# Designing a minibinder against a FeoA family protein

The target was a FeoA family protein, one of a group of small proteins associated with ferrous iron uptake in prokaryotes. The site of interest combined loops, strands and helical residues, with nonpolar side chains lying among polar and charged ones.

Target sequence: MKNKTSGTEFENNGENEDITYSSTIRKKVSVMDFGEYGEIVDIDNSLRGRVAGMGIRVRKTLKMITKQPVKGPVVVVVDESQISLGLDMAEKIKVEVKR

Starting minibinder, 71 residues: SKEEEARRAIKEFLDEVFDNASSEDGPYSKEDKKKWIEDNTKNALAYLKKKYGSVEHLSPEDVKEIMKSGQ

The predicted pose of the binder on its target:
Amino acid sequence: MKNKTSGTEFENNGENEDITYSSTIRKKVSVMDFGEYGEIVDIDNSLRGRVAGMGIRVRKTLKMITKQPVKGPVVVVVDESQISLGLDMAEKIKVEVKR
Amino acid sequence: SKEEEARRAIKEFLDEVFDNASSEDGPYSKEDKKKWIEDNTKNALAYLKKKYGSVEHLSPEDVKEIMKSGQ
């Protein structure tokens, strides 16, 4: 088994960058900054069917084009399409963002 | 100025995005829309300046295409 370091406390804190290898962090869409993008890596099972029709699926690239907290939709771009999400949906989708 | 042109292009893009989104995501007041556009235009302009150094070489069409494509 390869001894892989997932980054110092990243999963616990959510903001720390670690290791110089292909450094990536997982973020909920709801906490992504404007202009951040990455590969969708997890979608809560309760949501998966509802968002698939919008083009939101694991392995797709998602770019955030809004910044929370602003009263209004959470809007992302996937496959050149703008997709509106409620905040509760954005909390249940995780993206792997490169550093 | 080029910055003013970029801001206008961003606002036009975000206006369209908001209208599309509001058909899916609960009703928003006109005041909600205005603030949402203003705040996200500032964020988008800051993003463009950071990524490209300035917006002086970006046409309005360049700006919209960057926003739309996820560049």

All structures and binding outcomes here were computed, and none was measured. A script made each candidate by mutating the working design, meaning the best design up to that point. The starting binder could not be placed reliably on the target.

## N40H and G70E

The candidate with N40H and G70E was predicted to have lower affinity. Histidine replaced a smaller amide in binder helix 2, and glutamate replaced a flexible glycine near the C terminus. The binding mode remained uncertain, so no contacts explained the drop, and the starting design was kept.

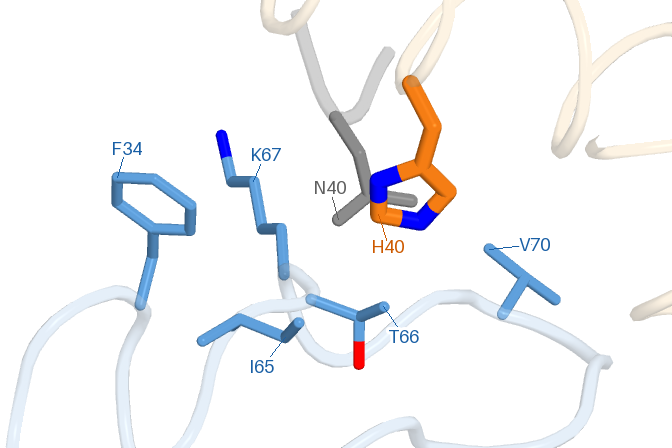
Binder mutation N40H, with the old side chain gray, the new one orange, and target residues F34, I65, T66, K67 and V70 blue. The close-ups each come from a single predicted structure, whose polar contacts are dashed; the discussion ignores those that don't recur across predictions.

## D25W and N40W

As a result of D25W and N40W, predicted affinity fell. Both mutations put a bulky indole in place of a small polar group, in binder helices 1 and 2 respectively. No dependable complex emerged to show why this hurt, and the pair was discarded.

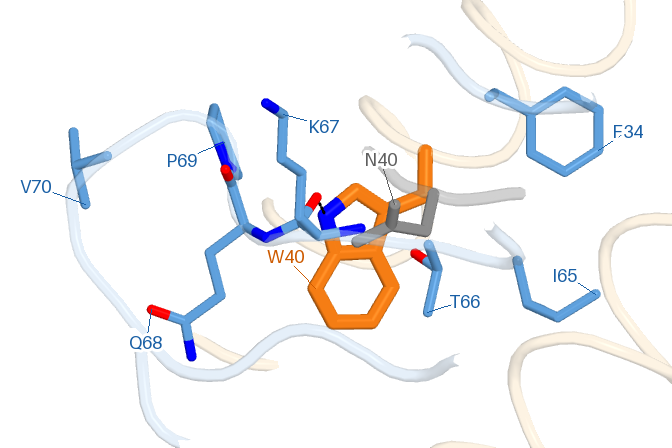
Binder mutation N40W with target F34 and the stretch from I65 to V70.

## L14V and D32S

In the L14V and D32S candidate, the modelled interaction was weakened. Valine and serine generally form helices only moderately well, and D32S also removed a charge from binder helix 2. With the binder's placement still unresolved, the cause stayed unknown, and neither mutation was kept.

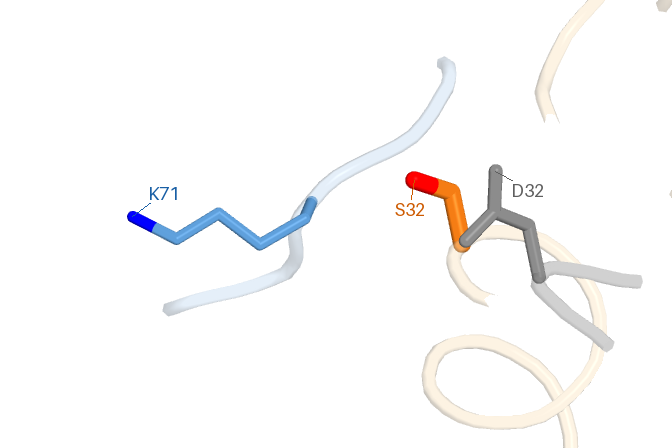
Binder mutation D32S with target K71.

## N40M and Q71L

Making N40M and Q71L was expected to compromise binding. The mutations exchanged amides for nonpolar side chains in helix 2 and at the binder's last residue. The added hydrophobic surface did not settle the binder on the target, so there were no contacts to interpret. The working design was unchanged.

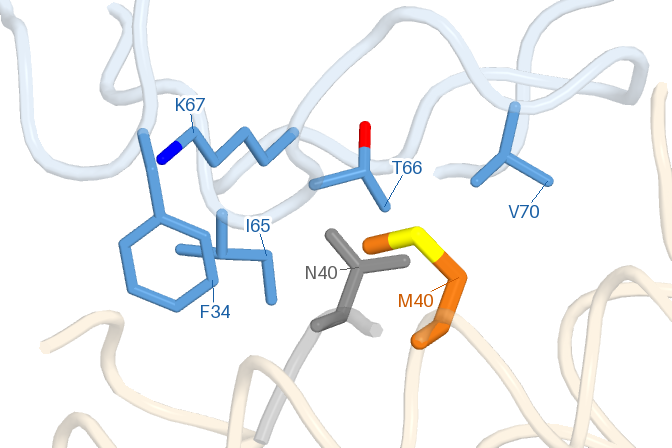
Binder mutation N40M with target F34, I65, T66, K67 and V70.

## W36G and N40W

W36G with N40W amounted to a roughly neutral change in predicted binding. This candidate could be placed on the target: binder W40 rested against target T66, Q68 and P73, while binder G36 had no consistent partner. Removing one tryptophan may have made room for another a helical turn away, but the pair brought no clear benefit and was not adopted.

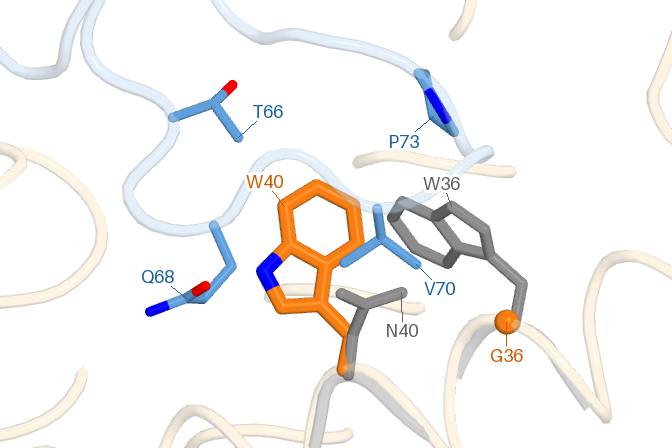
Binder mutations N40W and W36G with target T66, Q68, V70 and P73, the old binder superimposed on the new pose.

## D39T and A44R

The binder with D39T and A44R was predicted to outbind the working design. Helix 2 now had a defined position, with binder T39 against target K67 and V70, and binder R44 against target F34.

Threonine's methyl group plausibly suited the valine and the hydrocarbon stem of the lysine, while arginine is long enough to lie along an aromatic ring that alanine might not reach. Neither mutation was tested alone, so their shares were unknown. Both were carried forward.

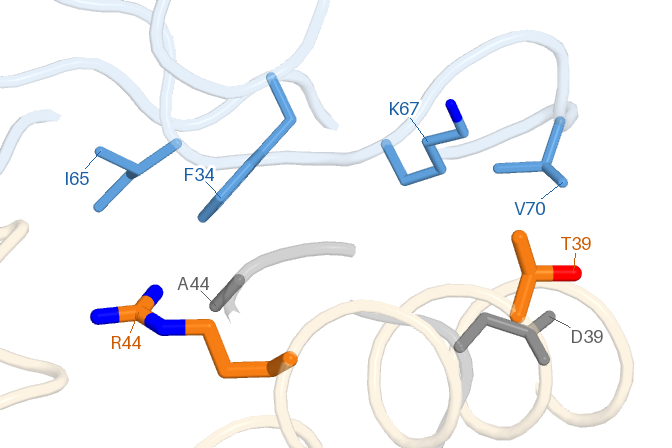
Binder mutations D39T and A44R with target F34, I65, K67 and V70.

## F18D and K35R

The F18D and K35R candidate was predicted to have much lower affinity. Binder F18 had packed against target P73, and binder K35 had only grazed target V70. After the mutations, the complex was no longer well defined.

Aromatic rings sit well against proline, whereas aspartate is costly to shield from water. That made F18D the likelier cause, although K35R could not be excluded. Both were dropped.

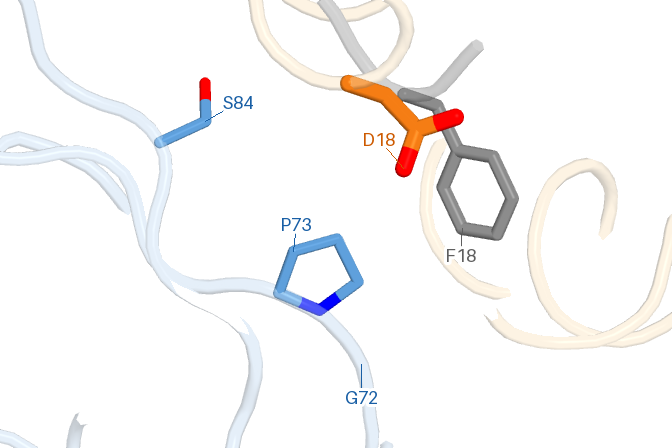
Binder mutation F18D with target G72, P73 and S84.

## Y28V

With Y28V, a large amount of predicted affinity was lost. Y28, in a binder loop, had lain across target K71, G72 and P73, and the valine candidate had no reliable binding mode.

This single mutation isolated the position. Glycine leaves the target backbone exposed, and a broad, flat ring could probably cover it and the adjacent proline in a way that a short, branched side chain could not. The binder kept Y28.

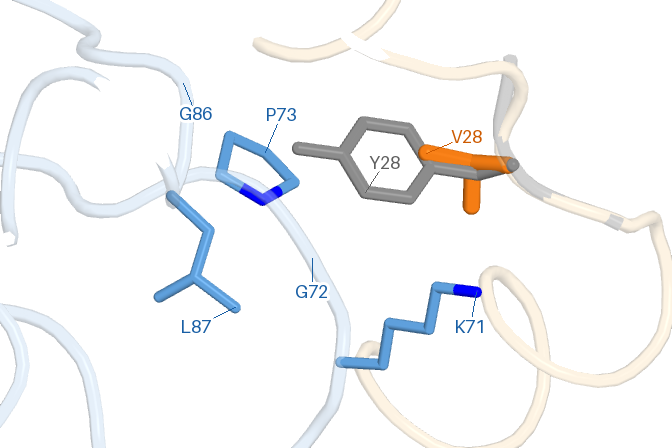
Binder mutation Y28V, overlaid on the earlier design's pose, with target K71, G72, P73, G86 and L87.

## N43P and Q71L

In the N43P and Q71L candidate, the computed interaction was strengthened. Binder N43 had leaned on target K67, and proline kept that contact while also reaching target F34. Binder Q71 had only brushed target K63, whereas the leucine hydrogen-bonded to it through its own backbone. Elsewhere, the backbones of binder M67 and S69 gained hydrogen bonds to target Q82, and binder R44 and Y47 lost their packing against target F34.

Proline often disrupts helices, but here its nonpolar ring may have suited the phenylalanine. The new backbone bonds also suggested a better seated C terminus. Q71L had earlier been part of an unfavorable pair in a different background, and neither mutation could be credited alone. Both entered the working design.

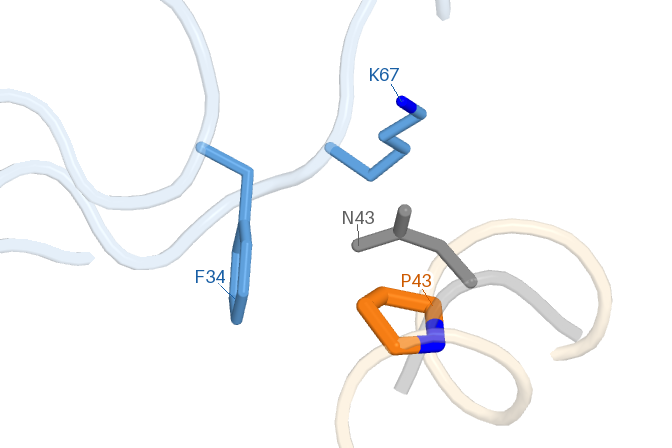
Binder mutation N43P with target F34 and K67.

## W36Y

Introducing W36Y was expected to impair binding. Binder W36 had contacted target V70, G72, P73 and V75 and formed a hydrogen bond to the backbone of that proline. Tyrosine preserved the bond and most of the packing but did not reach target V75, while binder F18 picked up target G72.

The smaller ring probably filled this nonpolar patch less completely than the indole, a shortfall that the hydrogen bond did not cover. Tryptophan was retained.

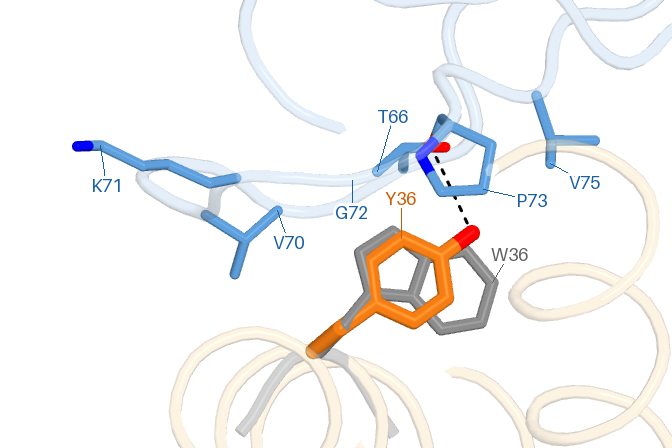
Binder mutation W36Y with target T66, V70, K71, G72, P73 and V75.

## W36F and N40T

W36F with N40T was a major downgrade to predicted binding. Beside the patch covered by binder W36, binder N40 had packed against target T66 and K67 and hydrogen-bonded to the lysine's backbone. The mutated binder could not be positioned with confidence.

Phenylalanine has no donor for the backbone of target P73, and threonine has less reach than asparagine. The pair may therefore have undone neighboring anchors on the same target loop, although their effects were not separated. Neither was kept.

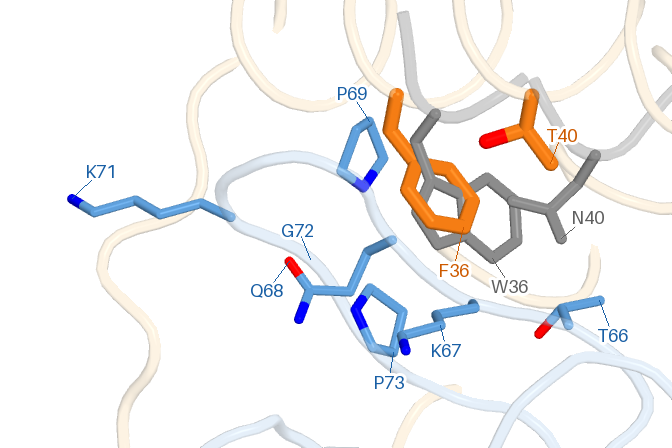
Binder mutations W36F and N40T with target residues including T66, K67, G72 and P73.

## Y28N and T39Q

The binder with Y28N and T39Q was predicted to fall far short of the working design. Binder Y28 had covered target K71, G72 and P73, and binder T39 had met target K67 and V70. No trustworthy arrangement remained afterward. Given the Y28V result, losing the ring could have been enough, which left the effect of T39Q unknown. The candidate was set aside.

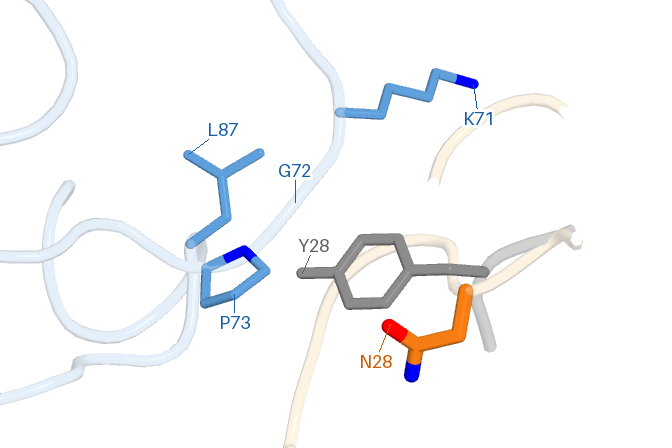
Binder mutation Y28N, overlaid on the earlier design's pose, with target K71, G72, P73 and L87.

## Y28D and T39V

The Y28D and T39V candidate was predicted to have sharply reduced affinity. Binder V39 kept threonine's contacts with target K67 and V70, as their similar shapes would suggest. Binder D28, however, only skimmed target K71 and had lost target G72 and P73.

The contacts again pointed to the missing ring, though T39V may have contributed. A negative charge near the target lysine was apparently no substitute for aromatic packing, and both mutations were rejected.

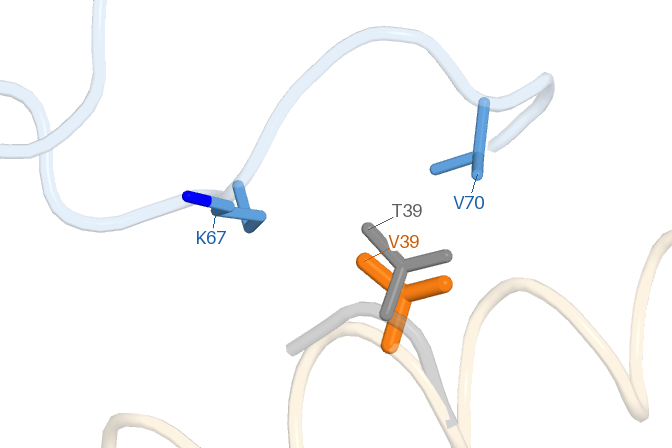
Binder mutation T39V with target K67 and V70.

## F13Y

As a result of F13Y, predicted affinity was gained. F13, in binder helix 1, had made only marginal contact with target Q82, and tyrosine formed a hydrogen bond to it. Binder R44 also gained a hydrogen bond to the backbone of target I65, while the backbone of binder S69 lost its bond to target Q82.

The added hydroxyl probably gave the glutamine a polar partner without sacrificing the ring's shape. F13Y was carried forward.

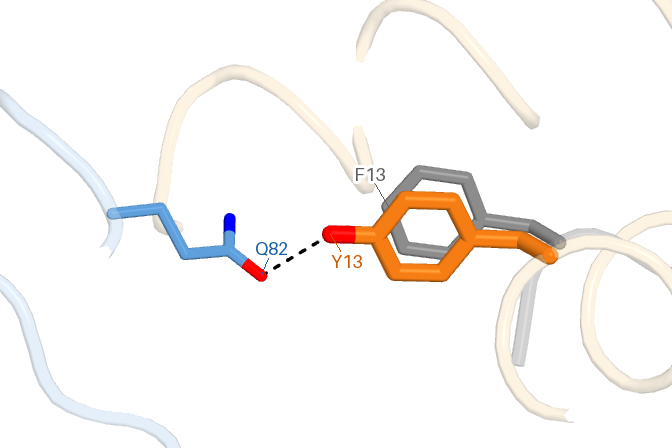
Binder mutation F13Y with target Q82.

## N40M and P43E

In the N40M and P43E candidate, the modelled interaction was weakened. Binder M40 still touched target T66 but lost asparagine's packing and backbone hydrogen bond at target K67. Binder E43 contacted target K67, whereas the proline had sat against target F34. Binder T39 also lost its contact with that lysine.

In helix 1, binder A21 gained packing against target S84, and binder S22 met target M54 and formed a backbone-to-backbone hydrogen bond with target S84. These additions apparently did not offset the losses along helix 2, and the working design stood.

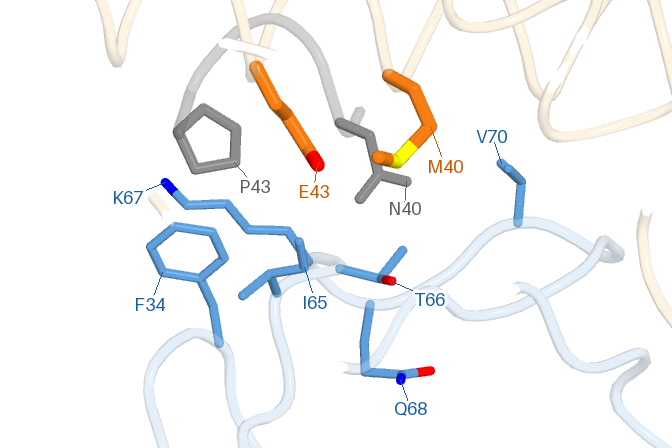
Binder mutations N40M and P43E with target F34, I65, T66, K67, Q68 and V70.

## A21Y and W36Y

Combining A21Y with W36Y was expected to compromise binding severely. Binder Y21 kept alanine's contact with target P73 and extended to target S84 and L85. Binder Y36 retained tryptophan's packing against target V70, G72 and P73 and its hydrogen bond to the proline backbone. Binder F18 again picked up target G72.

The contacts did not explain so large a loss. W36Y alone had cost less in an earlier working design, so crowding at binder position 21 was a possibility. Neither mutation was adopted.

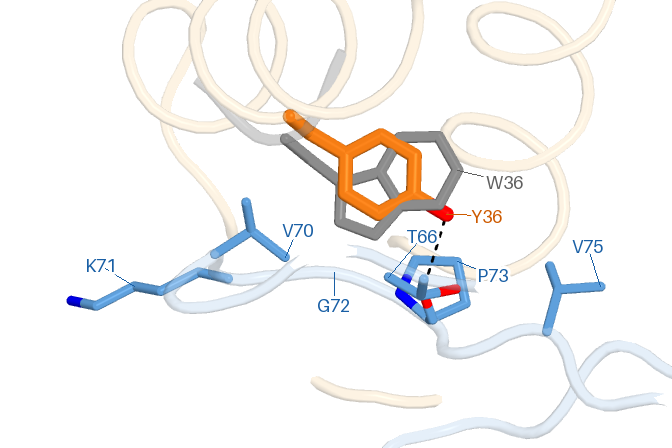
Binder mutation W36Y with target T66, V70, K71, G72, P73 and V75.

## The resulting design: F13Y, D39T, N43P, A44R and Q71L

The best design overall came from the F13Y candidate, which inherited D39T, A44R, N43P and Q71L. It was predicted to bind far better than the start, with a confidently modelled interface.

Final sequence: SKEEEARRAIKEYLDEVFDNASSEDGPYSKEDKKKWIETNTKPRLAYLKKKYGSVEHLSPEDVKEIMKSGL

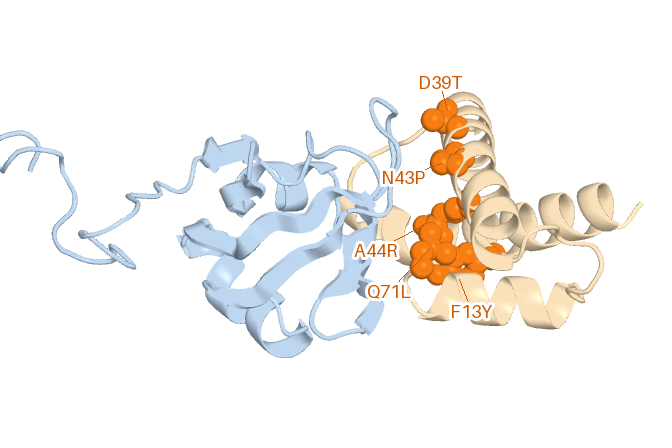
The whole final complex, with the target pale blue, the binder pale orange, and side chains that differ from the start as orange spheres.

## What this target wants from a binder

The predictions favored aromatic cover for the target loop from V70 to P73, supplied by binder F18, Y28 and W36. Single mutations gave the clearest evidence, preferring tyrosine to valine at binder position 28 and tryptophan to tyrosine at 36. The binder's small A21 also lay against target P73, while its D32 and K35 met target K71 and V70 respectively.

Along binder helix 2, the favored combination was a compact T39 against target K67 and V70, an N40 amide bonded to the target backbone, and P43 and R44 against target F34. At binder position 13, the predictions preferred a ring with a hydroxyl for target Q82, which also bonded to the backbones of binder M67 and K68. The binder's nonpolar L71 packed against target F34 and I65, with its backbone bonded to target K63. Binder E24 formed a salt bridge with target R50, and binder D25 sat near the like-charged target D88, but neither pairing was tested on its own.

The predictions argued against short side chains at binder position 28 and smaller rings at 36. Paired mutations also cautioned, less directly, against charge at 18, bulk at 21 and replacing the asparagine at 40. Overall, they favored preserving close ring packing and hydrogen bonds to the target backbone over simply touching more of the target.